The target is a bacterial galectin.

Target sequence: MATFKLNHMIFCDHVCETSGKVNMLGIFTTIWARQFPCQHPQFFIAISLSGQPNEHTFRLQFRDTSGNFILPPTPELKFRCPEFGEANVNVRIDGLRIQKPGFVAVEVFVDGEKLGEKDLIANQTS

Starting nanobody, numbered sequentially along its chain: QVQLQESGGGLVQAGGSLRLSCAASGSKSPMDAMGWYRQAPGKQRELVAHSILGKPLEYADSVKGRFTISRDNAKNTVYLQMNSLKPEDTAVYYCNAALKETPYMLDIYWGQGTQVTVSS

Predicted structure:
């Protein structure tokens, strides 16, 4: 199978699609909380992938800095990659619980193979 | 808004049984996927059992014949019946659910996890 490319992964307050275009509102890299553990309300992960056309599978994993899963990996879910261009997969995350400040590595798997990752940062406010 | 509510975890002696439940409230449609994952201290998280609408049920090899996943679509609830429990089944068990809301939007929900402890 040809190797997939992770074009971007963006955390934001809201995602919607209009006529095939992805709108990302409130882009952020850092969750700020007064104290931990905290529960972050709903947010979105906008993901763009390119690779072999047609049907593929996608899942996410969430690891802390010690390598432990902070949430269960997601089920494998289908997506379709176009013959030309990028596939957009938008993920709504509801109720992410974060135990302590630090990094959460958000890892993307396509067809069972790790494609890439990006850190979601959790900081304590002063 | 969809919320997952887990119940049924606890302490049990080896050879005993527990039934985990996870209800998805706030959705009028059945979830496209619901499942159970677990993570023991110092180990990788693993799939325990998985129900995708229209697909055969999946189980980890380590639980086949002992655990049974089932769903009540009217209640949007997934169950995990755990029989013949062993100390190595001790872990935090996580409910996970996914709903394909639109062709381009995937909603993923996680529970907070419930502790299962199997004493020898």
């Amino acid at each position: 199978m040809a190797t997939f490319k992770l074009n971007h992964m963006i955390f934001c307050d809201h995602v919607c699609e209009t006529s095939g275009k992805v709108n990302m509102l409130g882009i952020f890299t850092t969750i700020w909380a007064r104290q931990f553990p905290c529960q972050h309300p709903q947010f979105f992960i906008a993901i763009s992938l390119s690779g072999q056309p047609n049907e593929h599978t996608f899942r996410l994993q969430f690891r802390d800095t010690s390598g432990n899963f902070i949430l269960p990996p997601t089920p494998e879910l289908k997506f379709r990659c176009p013959e030309f261009g990028e596939a957009n997969v938008n993920v709504r995350i509801d109720g992410l619980r974060i135990q302590k400040p630090g990094f959460v590595a958000v890892e993307v798997f396509v067809d069972g193979e790790k494609l890439g990752e990006k850190d979601l940062i959790a900081n304590q406010t002063s | 808004q969809v919320q997952l509510q887990e119940s049924g975890g606890g302490l049990v002696q080896a050879g005993g049984s527990l039934r985990l439940s996870c209800a998805a409230s706030g959705s009028k449609s059945p979830m496209d996927a619901m499942g159970w994952y677990r993570q023991a201290p110092g180990k990788q998280r693993e799939l325990v059992a998985h129900s995708i609408l229209g697909k055969p049920l999946e189980y980890a090899d380590s639980v086949k014949g002992r655990f049974t996943i089932s769903r009540d679509n009217a209640k949007n609830t997934v169950y995990l019946q755990m029989n013949s429990l062993k100390p190595e089944d001790t872990a935090v068990y996580y409910c996970n659910a996914a709903l394909k809301e639109t062709p381009y939007m995937l909603d993923i929900y996680w529970g907070q996890g419930t502790q299962v402890t199997v004493s020898s």

All structures and binding effects here are computed, and would need experiments to confirm them.

What happens with glutamine in place of both Asn96 and Met105 in the binder's CDR3 loop? Asn96 rests against target Pro75, and Met105 against target Val15, Phe44 and Asn90. The pair is predicted to stabilize the complex and becomes the baseline. Gln96 only grazes the target, and Gln105 retains just Asn90. But the binder shifts, and its Ile108 gains contact with target Ile93 and a backbone hydrogen bond to target Asp94. Longer pairing along that strand may explain the gain, though neither substitution can be credited alone.

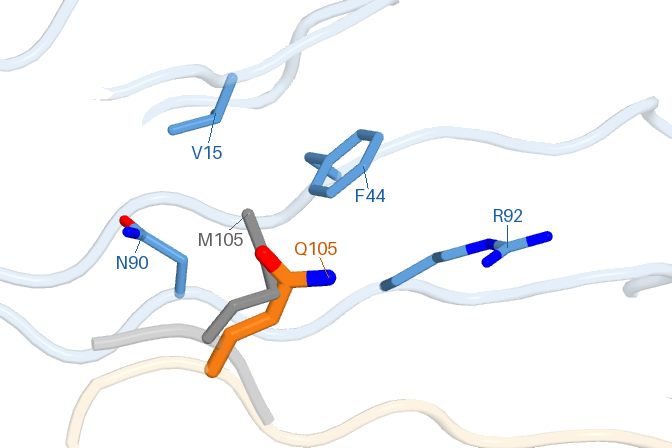
Glutamine (orange) in place of binder Met105 (gray), with target Val15, Phe44, Asn90 and Arg92 (blue). In every panel, a dashed line is a polar contact in that particular model; only those that persist from model to model count as bonds in the text.

How does histidine fare in place of Tyr104? This CDR3 tyrosine bonds backbone to backbone with target Asn90. Affinity is expected to stay about level, so the baseline stands. Histidine keeps that bond and adds a hydrogen bond to target Glu17, which apparently counts for little.

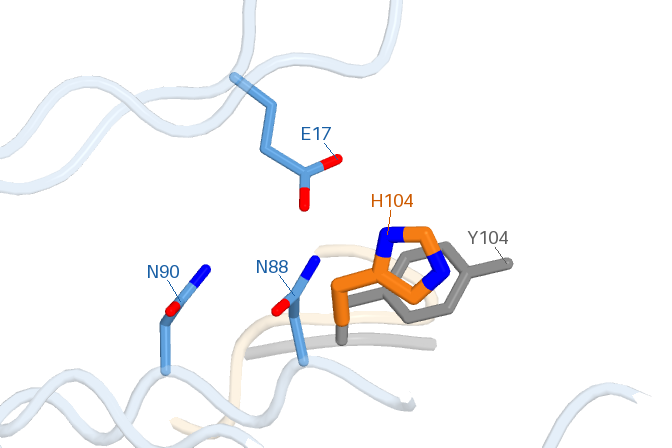
Histidine in place of binder Tyr104, with target Glu17, Asn88 and Asn90.

What about proline in place of Asp107 and tryptophan in place of Tyr109, further along CDR3? Asp107 forms a salt bridge with target Arg92, while Tyr109 brushes target Arg92 and Asp94. The combination is computed to be highly unfavorable and is dropped. No reliable bound structure emerges, but proline removes the negative charge and constrains the backbone, plausibly disrupting both salt bridge and strand pairing.

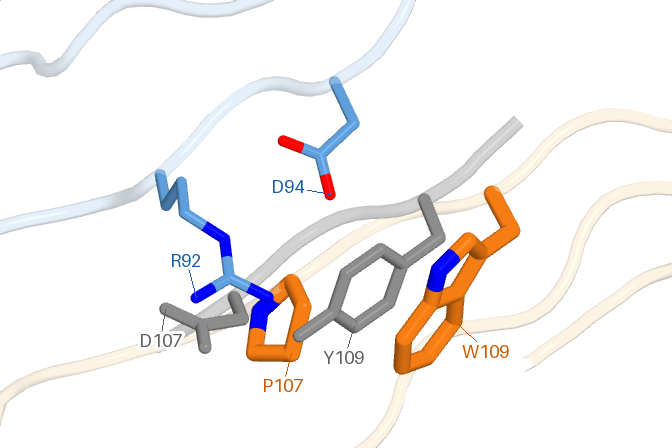
Proline and tryptophan in place of binder Asp107 and Tyr109, with target Arg92 and Asp94.

Does histidine in place of Pro103 matter? This CDR3 proline makes only glancing contact with target Lys78. The substitution is expected to reduce affinity and is not kept. Histidine finds no lasting partner, and the proline's rigidity may have helped shape the loop.

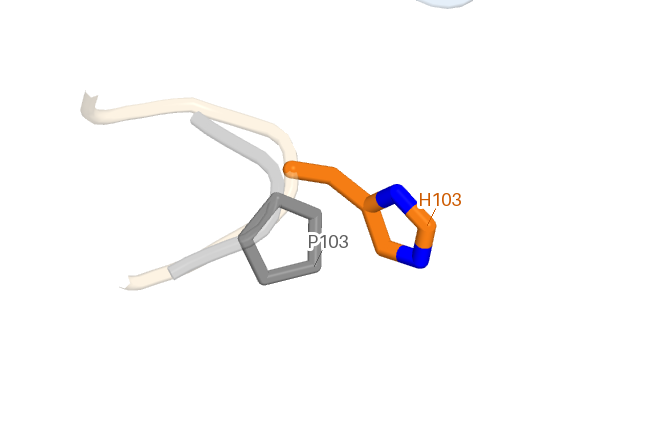
Histidine in place of binder Pro103.

What follows from arginine in place of Tyr104 and threonine in place of Leu106? Both original CDR3 residues pair with the backbone of target Asn90; Leu106 also pairs with target Arg92 and touches target Leu77. Predicted stability hardly moves, and the baseline stays. Those contacts survive and Arg104 adds a salt bridge to target Glu17, again suggesting that reaching this glutamate offers little.

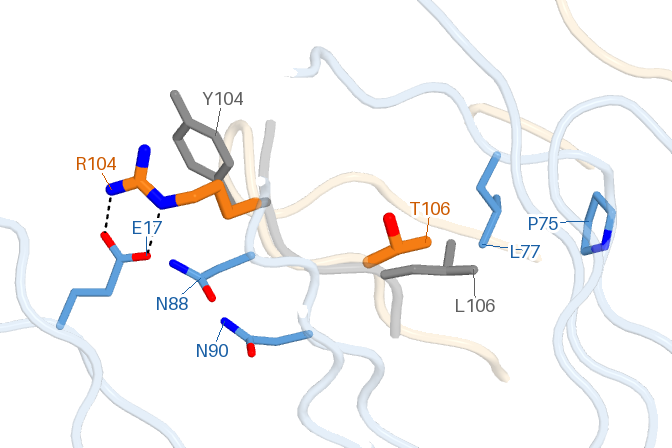
Arginine and threonine in place of binder Tyr104 and Leu106, with target Glu17, Leu77 and Asn90.

How about tyrosine in place of Ala98, with histidine in place of Tyr104? Ala98, also in CDR3, lies against target Pro75, and Tyr104 pairs with target Asn90. The result is computed to be roughly neutral and is not adopted. Tyr98 contacts target Pro72, Thr74 and Pro75, and His104 bonds to the backbone of target Asn88. The contacts alone do not explain why these additions bring no gain.

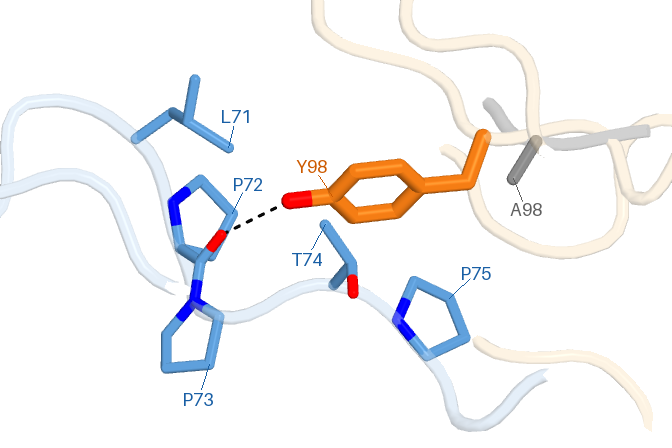
Tyrosine in place of binder Ala98, with target Leu71 through Pro75.

What does serine do in place of Asp107? The binder's aspartate lies along target Arg92 and pairs with its charge. This substitution is predicted to destabilize the complex, so aspartate stays. Neutral serine scarcely reaches the arginine, which suggests that the salt bridge contributes.

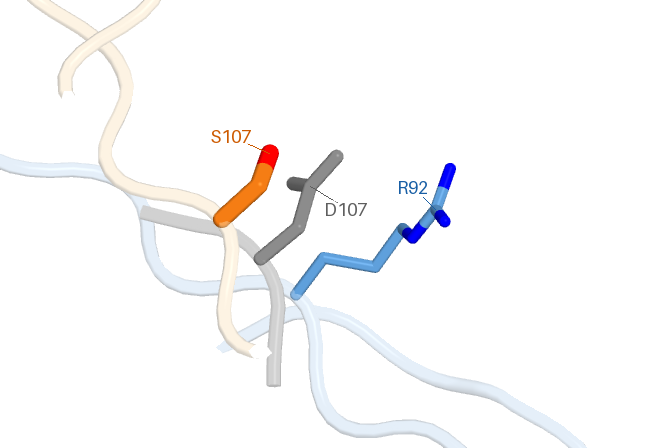
Serine in place of binder Asp107, with target Arg92.

And valine in place of Gln96? The binder's glutamine lightly touches target Pro72 and Pro73. Valine is computed to be unfavorable and is set aside. It holds no consistent contact with the target, perhaps because a short, branched, nonpolar side chain fits this spot poorly.

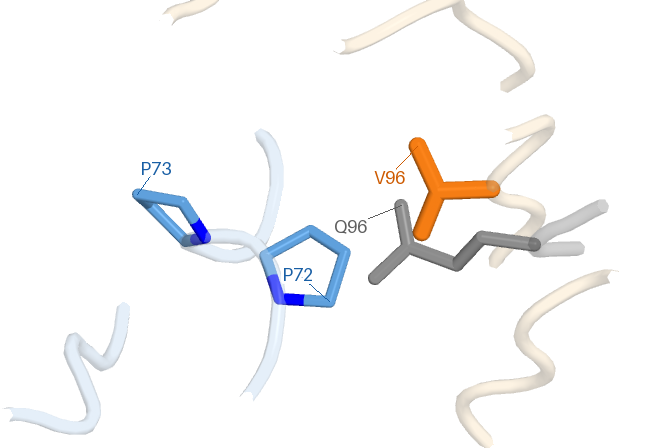
Valine in place of binder Gln96, with target Pro72 and Pro73.

What comes of tryptophan in place of Ala98 and lysine in place of Tyr109? The binder's alanine touches target Pro75, and its tyrosine skims target Arg92 and Asp94. Together the substitutions are expected to reduce affinity, and neither is kept. The bound arrangement is too uncertain to read. Tryptophan might crowd the target's proline-rich loop, or lysine might be repelled by target Arg92.

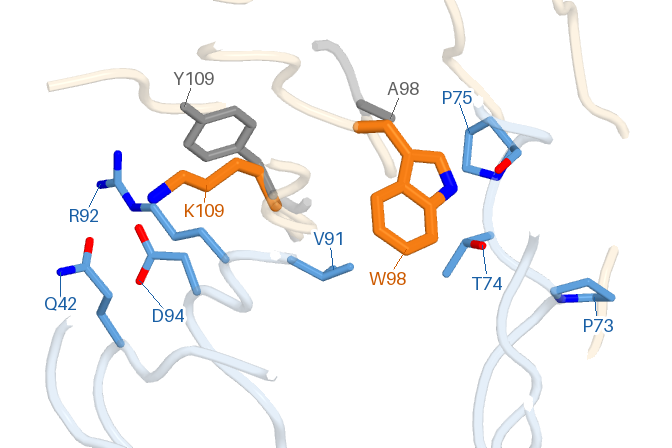
Tryptophan and lysine in place of binder Ala98 and Tyr109, overlaid on the baseline's pose, with target Pro75, Arg92 and Asp94.

What is the effect of isoleucine in place of Lys100? This CDR3 lysine leans on target Leu77 and hydrogen bonds to the backbone of target Lys78. The substitution is predicted to stabilize the complex greatly and enters the baseline. Isoleucine gives up the hydrogen bond but keeps Leu77. Meanwhile, binder Asp32 reaches target Pro75, and binder Tyr104 engages target Phe79 and Arg80. A compact hydrophobic side chain probably suits the leucine better than a flexible, charged one.

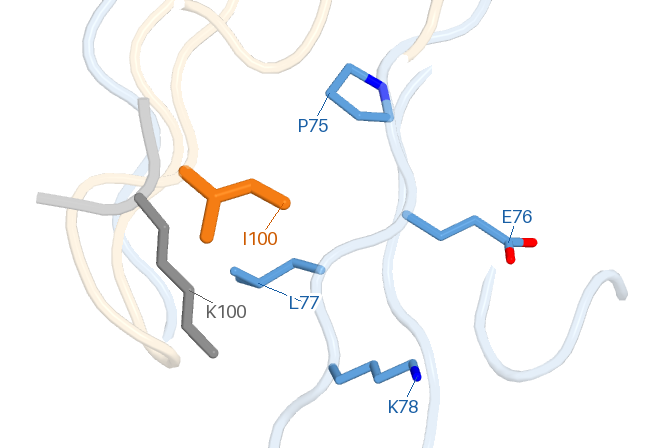
Isoleucine in place of binder Lys100, with target Pro75 through Lys78.

How do valine in place of Tyr104 and leucine in place of Gln105 compare? Binder Tyr104 now contacts target Phe79, Arg80 and Asn90, and binder Gln105 sits against that same asparagine. The pair is expected to reduce affinity sharply and is discarded. Val104 touches target Asn88 and Leu105 adds target Phe44, but the binder moves. Its Asp32 leaves target Pro75, and its framework residues Gln39 and Arg45 lose hydrogen bonds to target Gln99 and Arg97. These distant losses may outweigh the local gains.

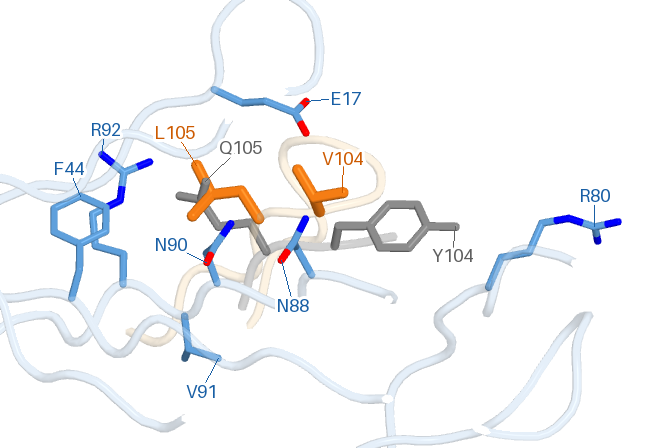
Valine and leucine in place of binder Tyr104 and Gln105, with target Phe44, Arg80, Asn88 and Asn90.

What changes with leucine in place of Ile100? The binder's isoleucine nestles against target Leu77. Its isomer is computed to be strongly unfavorable, so isoleucine remains. Leucine makes no sustained contact, and the binder shifts, losing the same Asp32 contact and framework bonds as in the previous round. Shape appears to matter here as well as hydrophobicity.

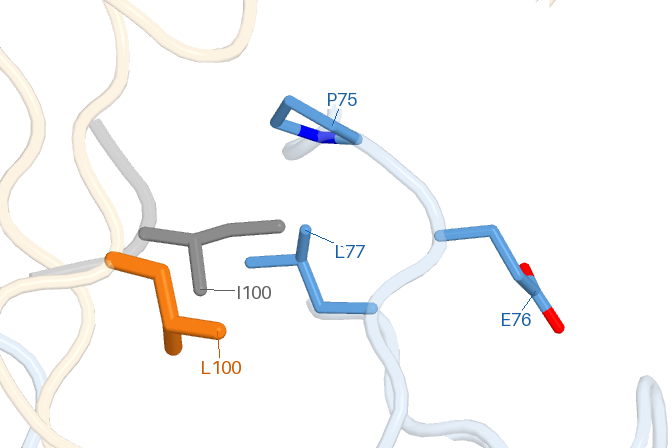
Leucine in place of binder Ile100, with target Pro75, Glu76 and Leu77.

How does the complex respond to valine in place of Leu106? In this baseline, the binder's leucine touches target Thr74 and pairs with the backbone of target Asn90 and Arg92. Valine is predicted to destabilize the complex severely and is rejected. It keeps the pairing but contacts target Phe58 instead, and the binder's Asp32, Gln39 and Arg45 contacts vanish again. Fitting the shorter side chain may pull the whole nanobody out of position.

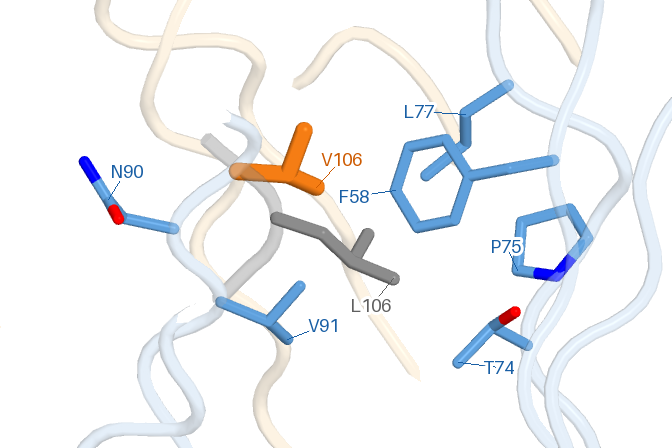
Valine in place of binder Leu106, with target Phe58, Thr74 and Asn90.

What about asparagine in place of Leu106? The starting point is the same binder leucine, touching target Thr74 and paired with the strand. This round is computed to be very unfavorable too, and leucine stays. Asparagine meets target Phe58 and Leu77 and adds a hydrogen bond to the backbone of target Asn90. Yet the binder shifts and sheds the same distant contacts, likely costing more than the new bond returns.

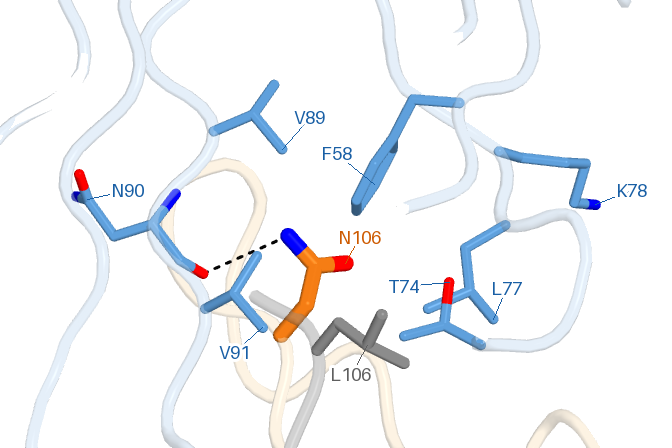
Asparagine in place of binder Leu106, with target Phe58, Thr74, Leu77 and Asn90.

Does arginine in place of His50 make a difference? This CDR2 histidine rests on target Pro72. Expected affinity is essentially unchanged, and the baseline holds. Arginine only skirts target Pro73 through Pro75, and gains and losses elsewhere may cancel.

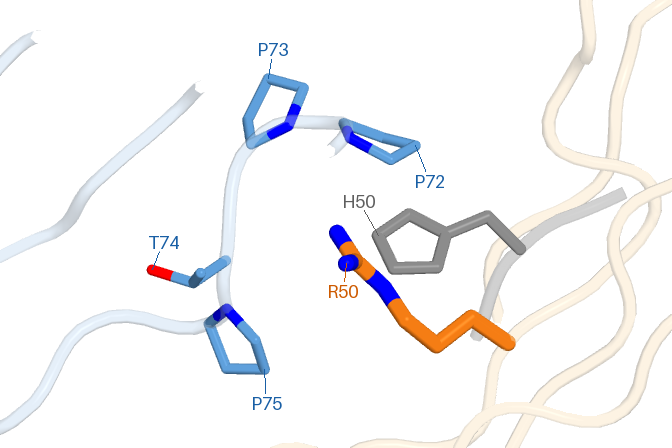
Arginine in place of binder His50, with target Pro72 through Pro75.

What happens in CDR1 with leucine in place of Ala33? The alanine contacts target Pro75. Leucine is expected to reduce affinity and is left behind. It still touches Pro75, but binder His50, Tyr104 and Ile108 lose contacts with target Pro72, Arg80 and Leu71, respectively. The extra bulk may disturb the surrounding fit.

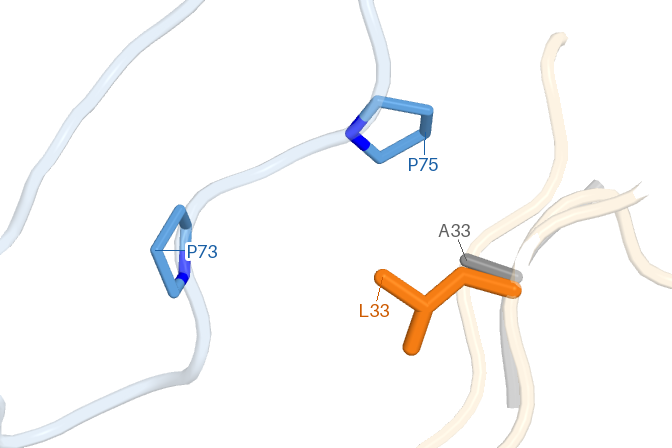
Leucine in place of binder Ala33, with target Pro73 and Pro75.

Where do asparagine in place of Gln96 and serine in place of Tyr104 lead? Binder Gln96 now lies against target Leu71 and Pro72, while binder Tyr104 engages target Phe79, Arg80 and Asn90. The pair is expected to enhance affinity and becomes the baseline. Asn96 keeps Pro72, and Ser104 keeps only the backbone bond to Asn90. Binder Leu47 and Tyr109 settle against target Pro73 and Arg92, so smaller side chains may allow a closer fit elsewhere, though their separate shares are unknown.

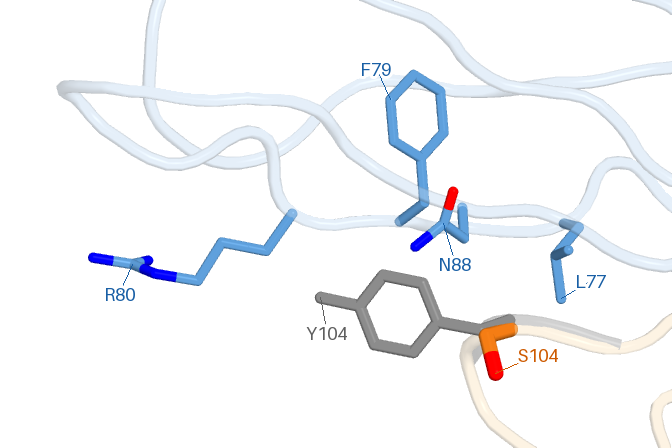
Serine in place of binder Tyr104, with target Leu77, Phe79, Arg80 and Asn88.

What results from leucine in place of Ala98 and lysine in place of Pro103? The binder's alanine sits against target Thr74 and Pro75, and its proline grazes target Leu77 through Phe79. The combination is predicted to destabilize the complex markedly and is dropped. Leu98 retains only Pro75, Lys103 finds no steady partner, and binder Leu47 and Asn96 lose their contacts with target prolines. Crowding at 98, a looser loop at 103, or both could be responsible.

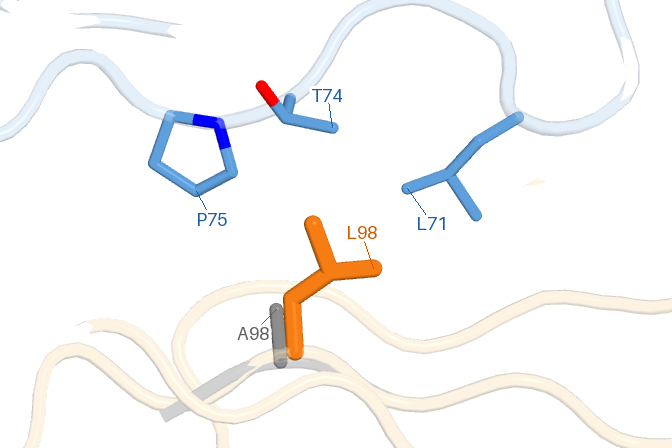
Leucine in place of binder Ala98, with target Leu71, Thr74 and Pro75.

The best design carries isoleucine in place of Lys100, serine in place of Tyr104 and glutamine in place of Met105, with position 96 back to its original asparagine. It is computed to be far more favorable than the starting nanobody.

Final sequence: QVQLQESGGGLVQAGGSLRLSCAASGSKSPMDAMGWYRQAPGKQRELVAHSILGKPLEYADSVKGRFTISRDNAKNTVYLQMNSLKPEDTAVYYCNAALIETPSQLDIYWGQGTQVTVSS

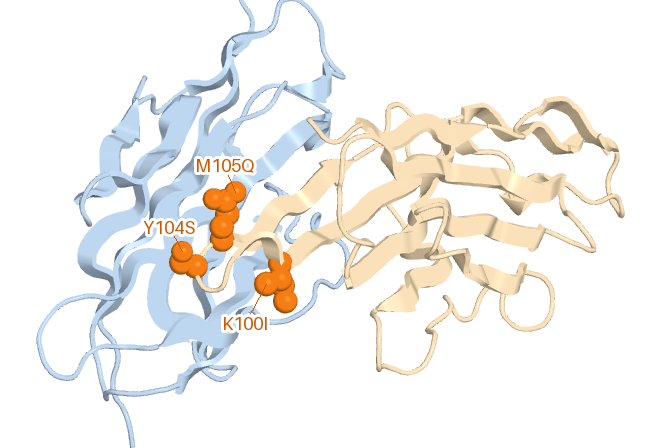
The final complex, with the target pale blue, the binder pale orange and side chains that differ from the start as orange spheres.

The predictions favor a binder whose CDR3 runs alongside the target strand, with binder positions 104, 106, 108 and 110 making backbone hydrogen bonds to target Asn90, Arg92 and Asp94. Along this stretch they prefer leucine at 106 and a negative charge at 107, facing target Arg92. Binder Ile108 and Trp110 supply hydrophobic contact around target Leu71, though neither was varied. Position 104 accepts several side chains, consistent with its backbone doing the main work.

Against the target's proline-rich loop and Leu77, the predictions favor isoleucine at binder position 100, small alanines at 33 and 98, an amide side chain at 96 and proline at 103. They discourage removing the salt bridge or adding bulk at 33, and bulk at 98, tried only in pairs, is neutral at best. Above all, they disfavor substitutions that gain a local contact while displacing the binder's framework from target Arg97 and Gln99.